The target is anaerobic nitrite reductase Hb2 from Phaseoleae.

Target sequence: MTTTLERGFSEEQEALVVKSWNVMKKNSGELGLKFFLKIFEIAPSAQKLFSFLRDSTVPLEQNPKLKPHAVSVFVMTCDSAVQLRKAGKVTVRESNLKKLGATHFRTGVANEHFEVTKFALLETIKEAVPEMWSPAMKNAWGEAYDQLVDAIKSEMKPPSS

Starting minibinder sequence: NSSEEEIAKGIWKSLLALYFFFEMQRLQAKGKSKEEIKSALREEGKEFDDEELAEQIISILDN

The predicted pose of the binder on its target:
Amino acid sequence: MTTTLERGFSEEQEALVVKSWNVMKKNSGELGLKFFLKIFEIAPSAQKLFSFLRDSTVPLEQNPKLKPHAVSVFVMTCDSAVQLRKAGKVTVRESNLKKLGATHFRTGVANEHFEVTKFALLETIKEAVPEMWSPAMKNAWGEAYDQLVDAIKSEMKPPSS
Amino acid sequence: NSSEEEIAKGIWKSLLALYFFFEMQRLQAKGKSKEEIKSALREEGKEFDDEELAEQIISILDN
């Protein structure tokens, strides 16, 4: 009997994530924009954190800088979740994860912030590939994202005294 | 105090820290020099209006 206390990511879950991501990458521009718009719906003040949005008179979806920024962040989020858990491939050093975690702690990031991002991500994927969407697909992407976040959260610590 | 503005800031900081970090890693994997990576991340900090966070990520390269 093998213990299940270690975070499992099955070959089936990996296949679901990789296959769906390969399909979605072909339309990453629109998906990145949708991802940001879902976050802004939940937390409208996030728009004010971008100089190119704060004083714009152009409707949000028509702002020429929004989509490229959104695509960059969305693609990196998905790529990092996929690549971090791909079997036989480790691209992040433990010491670097500690520093990333410390940065999140220092800037005041909390669990609820990761949960909103997870919701926006899963909703974006659901809308992107509805023919592939299932409880299994939701669980696979959720687990891939959760493992990335949990690596960060395990290093989010107050300073030692 | 978790006002909507503070929640929005936290969501954004988490996304941007992740983005800068993995962009740094991507550039390292491409064989970019430390100076090239710092320059690229500083430009990203300006583009995303958070030069302070970009510098925090850049500091990882010095250790």
């Amino acid at each position: 009997m093998t213990t299940t206390l270690e975070r499992g990511f099955s070959e089936e879950q990996e296949a679901l994530v990789v296959k769906s991501w390969n399909v979605m990458k072909k339309n990453s521009g629109e998906l990145g924009l949708k991802f940001f718009l879902k976050i802004f719906e939940i937390a409208p003040s996030a728009q004010k954190l971008f100089s190119f949005l704060r004083d714009s008179t152009v409707p949000l979806e028509q702002n020429p800088k929004l989509k490229p920024h959104a695509v960059s962040v969305f693609v990196m989020t998905c790529d990092s979740a996929v690549q971090l858990r791909k079997a036989g491939k480790v691209t992040v050093r433990e010491s670097n994860l500690k520093k990333l975690g410390a940065t999140h702690f220092r800037t005041g990031v909390a669990n609820e912030h990761f949960e909103v991002t997870k919701f926006a991500l899963l909703e974006t994927i659901k809308e992107a590939v509805p023919e592939m969407w299932s409880p299994a697909m939701k669980n696979a992407w959720g687990e891939a994202y959760d493992q990335l976040v949990d690596a960060i959260k395990s290093e989010m610590k107050p300073p030692s005294s | 105090n978790s006002s909507e503005e503070e929640i929005a800031k936290g969501i954004w900081k988490s996304l941007l820290a992740l983005y800068f970090f993995f962009e740094m890693q991507r550039l390292q994997a491409k064989g970019k020099s430390k100076e090239e990576i710092k320059s690229a991340l500083r430009e990203e900090g300006k583009e995303f209006d958070d030069e302070e966070l970009a510098e925090q990520i850049i500091s990882i390269l010095d250790n």

All structures and changes in binding described here are predictions, which only experiments could confirm.

## Candidate 1: Asp49Glu

Asp49Glu lengthens an acidic side chain in a binder loop, where aspartate forms a salt bridge with target Arg54. The candidate is expected to bind about as well as the starting design, and the mutation is not kept. Glutamate leaves Arg54, rests against target Phe50 and Ser51, and hydrogen-bonds to the serine's backbone and side chain. One polar attachment seems to replace another of similar value.

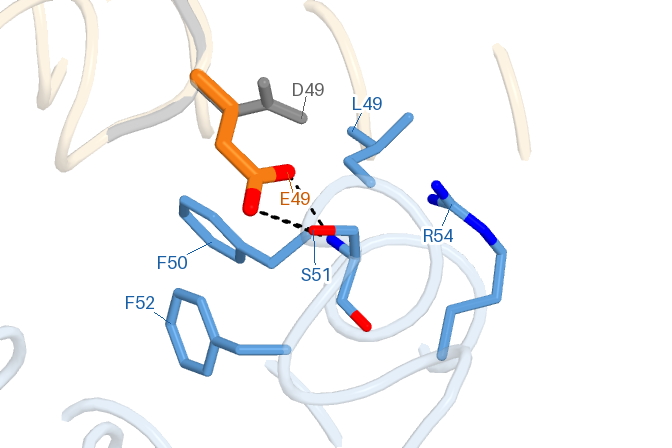
Asp49Glu is shown with the old side chain in gray, the new one in orange, and target residues, including Phe50, Ser51 and Arg54, in blue. Each close-up shows one of several predicted models, with close polar atoms joined by dashes; a bond that most other predictions lack is treated as absent in the text.

## Candidate 2: Phe21Ser

Phe21Ser removes a ring from the binder's first helix that lies against target Val92, Asn96 and Leu100. The result is expected to be a much weaker binder and is set aside. Serine only grazes Leu100, and binder Gln56 loses its hydrogen bond to target Arg106. A small polar residue probably cannot replace the nonpolar surface that the ring buries.

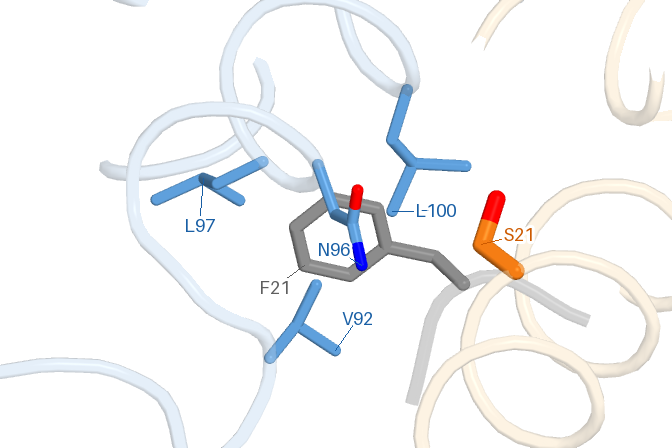
Phe21Ser is shown beside target Val92, Asn96 and Leu100.

## Candidate 3: Asn63Glu

The binder's C-terminal asparagine leans on target Lys99, and Asn63Glu makes this side chain acidic. Predicted binding is essentially unchanged, so asparagine stays. Glutamate keeps the contact and adds a salt bridge to the lysine. At a chain end, mobility and competition from water may leave such a pair with little net benefit.

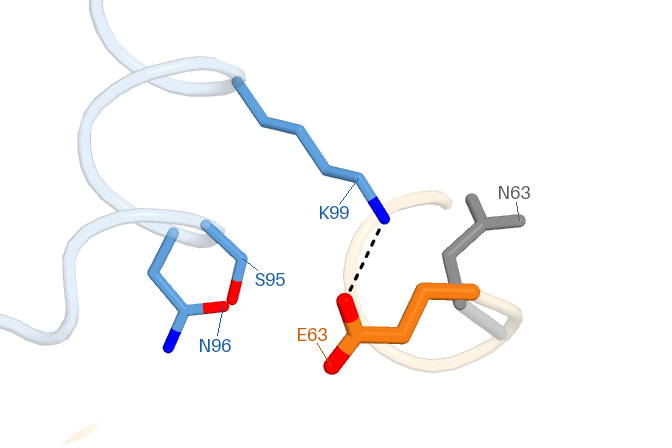
Asn63Glu appears with target Ser95, Asn96 and Lys99.

## Candidate 4: Lys9Met

Lys9Met removes the charge from a first-helix position that lightly touches target Leu49. This candidate is expected to be a weaker binder and is dropped. Methionine settles against Leu49, but binder Trp12 loses its contact there, and binder Glu4 and Ala8 no longer pack against target Ser45. The new contact may come at the expense of more useful ones nearby.

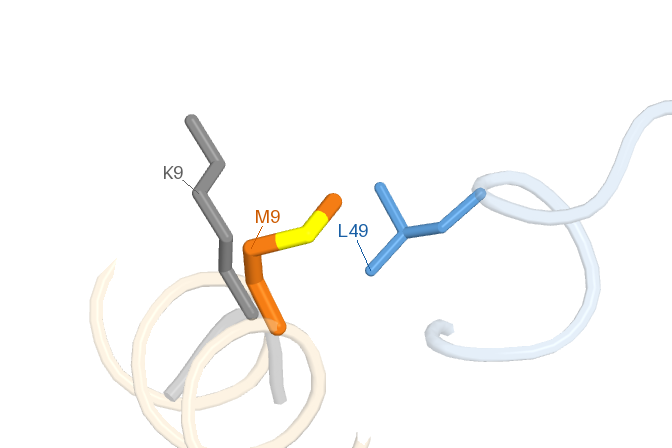
Lys9Met is drawn next to target Leu49.

## Candidate 5: Glu5Gln/Ala17Trp/Leu18Met/Phe48Tyr

Glu5Gln/Ala17Trp/Leu18Met/Phe48Tyr alters two binder helices. In the first, Glu5 meets target Ser45, Ala17 skims target Leu100, Thr103 and His104, and Leu18 contacts target Thr77 and Leu148. In the second, Phe48 rests on target His69 and Val73.

The combination is expected to be a much weaker binder, and none of it is retained. No reliable bound arrangement emerges, so the new contacts are unknown. Crowding by tryptophan in place of alanine is plausible, but no single mutation can be blamed.

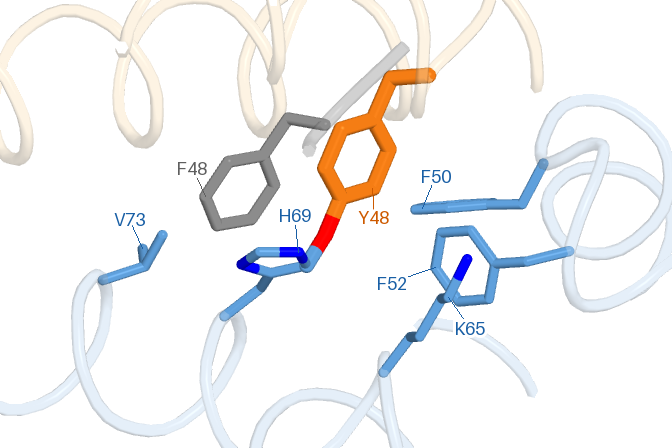
Phe48Tyr is shown among target Phe50, Phe52, His69 and Val73.

## Candidate 6: Leu15Arg

Leu15Arg places a charge in the binder's first helix, where leucine fits against target Phe35, Val73 and Thr117. A much weaker binder is expected, and leucine remains. The candidate cannot be placed on the target with confidence. A likely cause is the cost of stripping water from arginine in largely nonpolar surroundings.

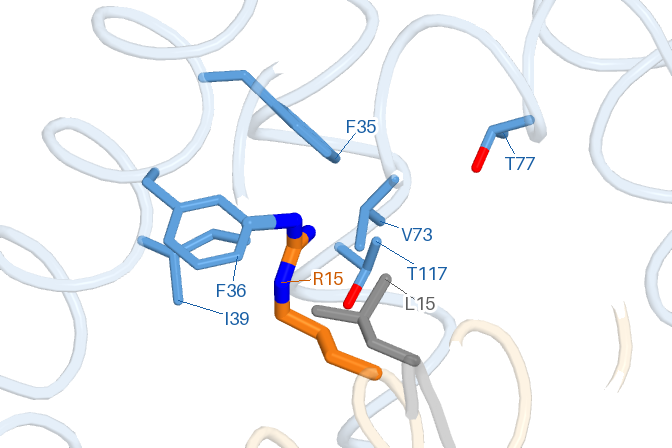
Leu15Arg appears with target residues including Phe35, Val73 and Thr117.

## Candidate 7: Ala8Met

Ala8Met enlarges a first-helix residue that sits against target Ser45 and Ala46. The candidate is expected to be a weaker binder and is not pursued. Methionine reaches target Phe36, Ile39, Phe40 and Phe50 while still touching Ala46. However, binder Glu4 and Glu5 lose their packing against target Ser45, and binder Trp12 leaves target Leu49. The small alanine may let the helix seat more favorably.

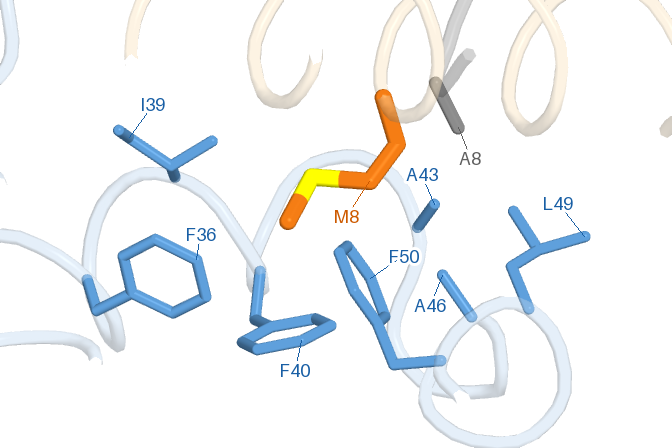
Ala8Met is drawn with target residues including Phe36, Ile39, Phe40, Ala46 and Phe50.

## Candidate 8: Glu4Ser

Glu4Ser shortens a residue near the start of the binder's first helix. The glutamate lies along target Ala43, Pro44 and Ser45, hydrogen-bonding to the backbone and side chain of Ser45. The mutant is expected to be a weaker binder, so glutamate stays. The new serine only brushes Ser45 and appears too short to supply the same interactions.

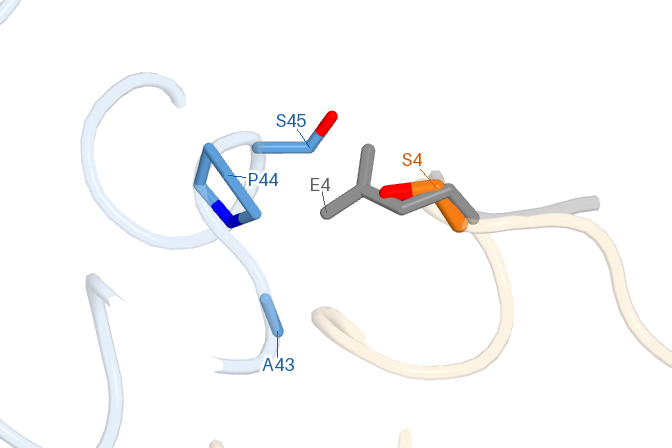
Glu4Ser is shown beside target Ala43, Pro44 and Ser45.

## Candidate 9: Glu47Asn

Glu47Asn changes a second-helix residue whose backbone hydrogen-bonds to target His69. The candidate is expected to be a comparable binder and is not adopted. Asparagine preserves the bond, and because that bond uses the binder's main chain, the side chain probably matters little.

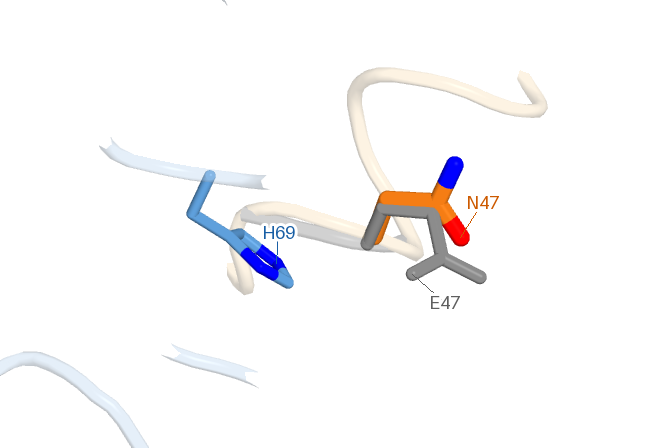
Glu47Asn appears next to target His69.

## Candidate 10: Ser2Arg

Ser2Arg replaces a serine near the binder's N-terminus that scarcely reaches target Glu112. Expected binding stays about level, and serine is retained. Arginine forms a salt bridge with Glu112, while binder Ser14 loses contact with target Phe114. As at position 63, a charge pair near a chain end seems to add little.

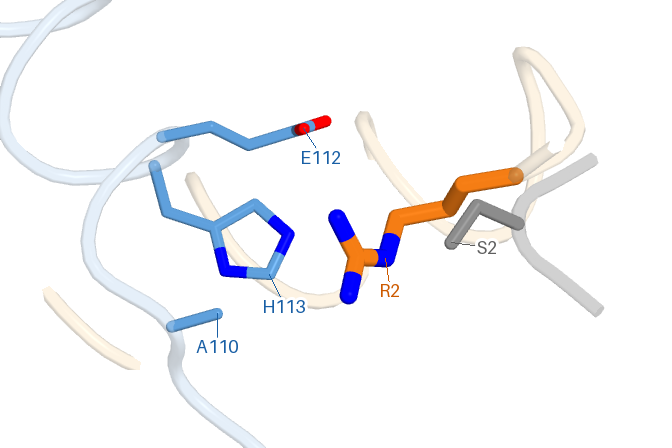
Ser2Arg is drawn with target Ala110, Glu112 and His113.

## Candidate 11: Glu4Trp/Ile7Leu/Phe22Val/Asp49Arg

Glu4Trp/Ile7Leu/Phe22Val/Asp49Arg spans the binder's first helix and a loop. Beforehand, Glu4 hydrogen-bonds to target Ser45, Ile7 grazes target Glu112 and His113, Phe22 contacts target Met76, Ser80, Val92 and Leu148, and Asp49 pairs with target Arg54.

This candidate is expected to be a much weaker binder and is discarded. Its modelled placement is too uncertain to assign contacts. Lost hydrogen bonds, a smaller nonpolar side chain at position 22 and repulsion from target Arg54 could all contribute.

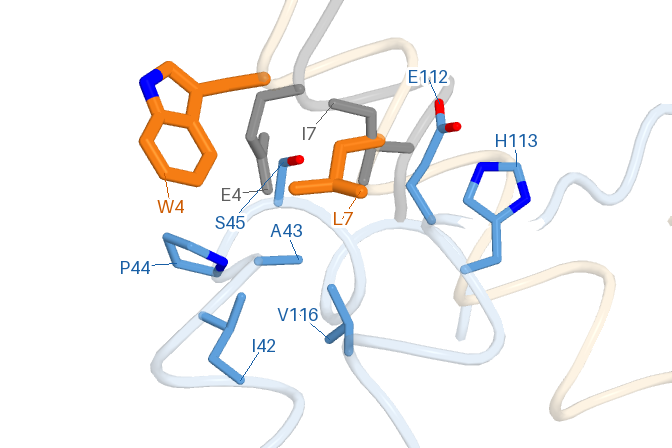
Glu4Trp/Ile7Leu is shown with target residues including Pro44, Ser45, Glu112 and His113.

## Candidate 12: Leu18Ile

Leu18Ile moves the branch point of a first-helix side chain that touches target Thr77 and Leu148. A binder of similar strength is expected, so the starting sequence remains the best design so far. Isoleucine contacts target Thr77, Phe114, Tyr145 and Ile152, while binder Ser14 loses its backbone hydrogen bond to target His104. The site appears to accept either aliphatic shape, with gains and losses roughly balancing.

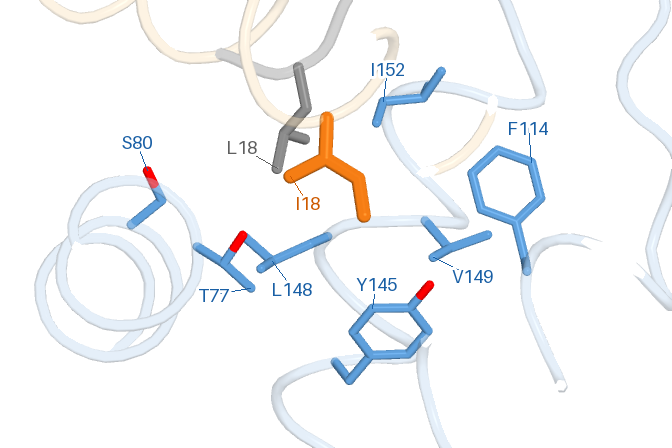
Leu18Ile appears among target Thr77, Phe114, Tyr145, Leu148 and Ile152.

## Candidate 13: Glu23Leu

Glu23Leu substitutes a nonpolar residue for a first-helix glutamate in marginal contact with target Met76. The candidate is expected to be a stronger binder and becomes the best design so far. Leucine packs against Met76, whose nonpolar side chain probably suits it better than a carboxylate. Other contacts shift and may contribute: binder Leu15 trades target Val73 for Ile39, and binder Leu18 gains target Tyr145 and Ile152.

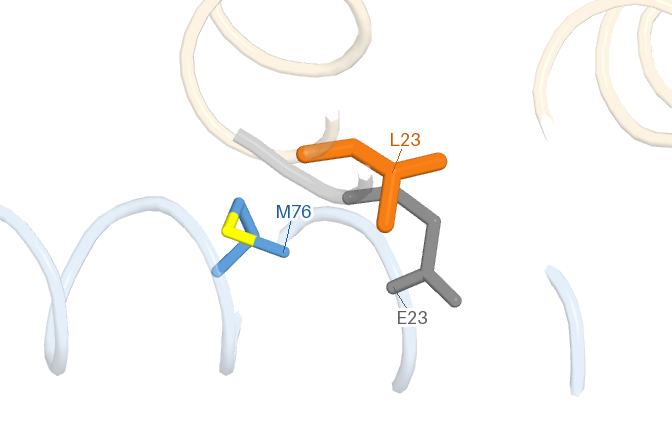
Glu23Leu is drawn beside target Met76.

## Candidate 14: Trp12Met

With Leu23 in place, Trp12Met replaces a bulky first-helix side chain that rests on target Phe36, Leu49 and Phe50. This is expected to be a stronger binder than the best design so far, and the mutation is carried forward. Methionine keeps those partners and adds target Phe40 and Ala46. Its flexible chain probably follows this nonpolar pocket more closely than a rigid indole can.

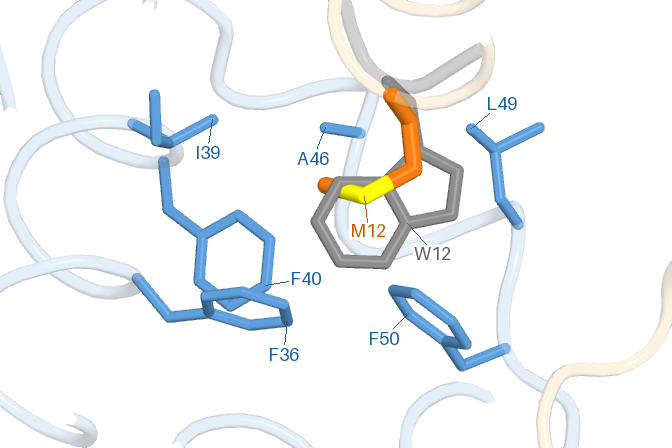
Trp12Met is shown among target Phe36, Phe40, Ala46, Leu49 and Phe50.

## Candidate 15: Ile7Glu/Met24Arg/Gln56Met/Ile60Leu

Ile7Glu/Met24Arg/Gln56Met/Ile60Leu is added to the binder carrying Met12 and Leu23. In its first helix, Ile7 and Met24 lightly touch target His113 and Asn96, respectively. In its third, Gln56 skims target Thr107 and Ile60 lies against target Lys99 and Leu100.

The combination is expected to be a stronger binder and becomes the best design so far. Glu7 hydrogen-bonds to target His113, Arg24 forms a salt bridge with target Glu155, Met56 rests on target Thr107, and Leu60 also meets Glu155. Binder Glu5 and Lys9 gain contact with target Lys48, although binder Glu4 loses its hold on target Ser45. Better polar pairing and rearranged packing may both help, but their shares cannot be separated.

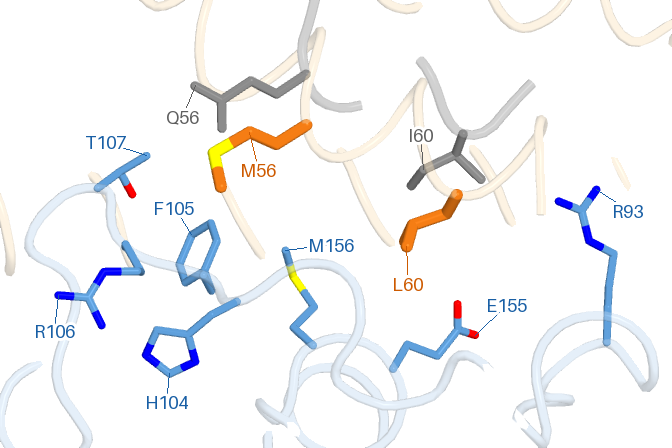
Gln56Met/Ile60Leu appears with target residues including Thr107 and Glu155.

## Candidate 16: Met12Trp

Met12Trp restores the binder's original tryptophan where methionine now touches target Phe36, Ile39, Phe40, Leu49 and Phe50. The reversal is expected to give a weaker binder than the best design so far, so methionine stays. Tryptophan keeps these contacts except Ile39. Binder Glu4 regains a hydrogen bond to target Ser45, but binder Glu5 loses its packing against target Ser45 and Lys48, and binder Ala8 leaves target Ala43. Again, the larger ring seems to fit less comfortably.

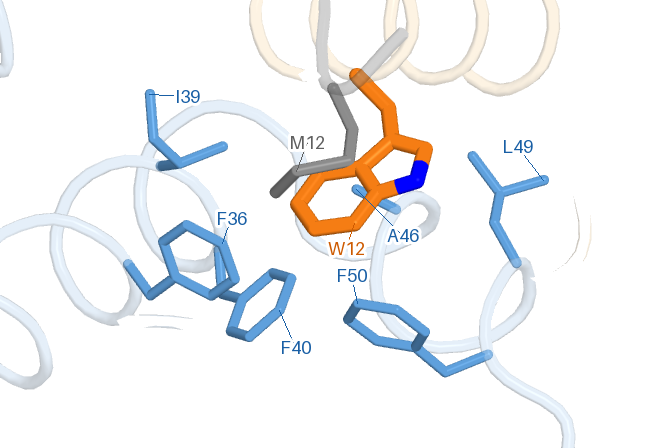
Met12Trp is drawn among target Phe36, Ile39, Phe40, Leu49 and Phe50.

## The resulting design

The best design overall is candidate 15, which carries Ile7Glu/Trp12Met/Glu23Leu/Met24Arg/Gln56Met/Ile60Leu. It is expected to be a much stronger binder than the starting design, and its interface is predicted with confidence.

Final sequence: NSSEEEEAKGIMKSLLALYFFFLRQRLQAKGKSKEEIKSALREEGKEFDDEELAEMIISLLDN

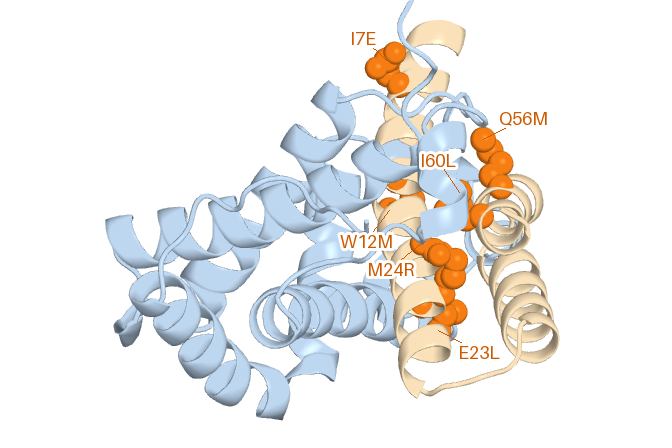
The final complex is shown with the target in pale blue, the binder in pale orange, and side chains that differ from the start as orange spheres.

## What the predictions favor

The predictions favor a nonpolar face on the binder's first helix. Position 12 does better with methionine than tryptophan against target Phe36, Phe40 and Phe50, and position 23 with leucine than glutamate against target Met76. Binder Leu15 and Phe21 appear especially important, the latter ending up against target Ala151, Ile152 and Glu155. Position 18 accepts leucine or isoleucine. Binder Ile11, Tyr19, Phe22 and second-helix Phe48 extend the modelled packing, though none is tested alone.

Around this face, binder Glu7 and Arg24 pair with target His113 and Glu155, but they are favored only as a group with binder Met56 and Leu60. New salt bridges near the binder's ends make little predicted difference.

The predictions argue against arginine at binder position 15, a small polar residue at 21, and methionine at 8 or 9, where added contacts displace existing ones. Shortening binder Glu4 to serine is also unfavorable in the starting design, although the final design does without its hydrogen bonds.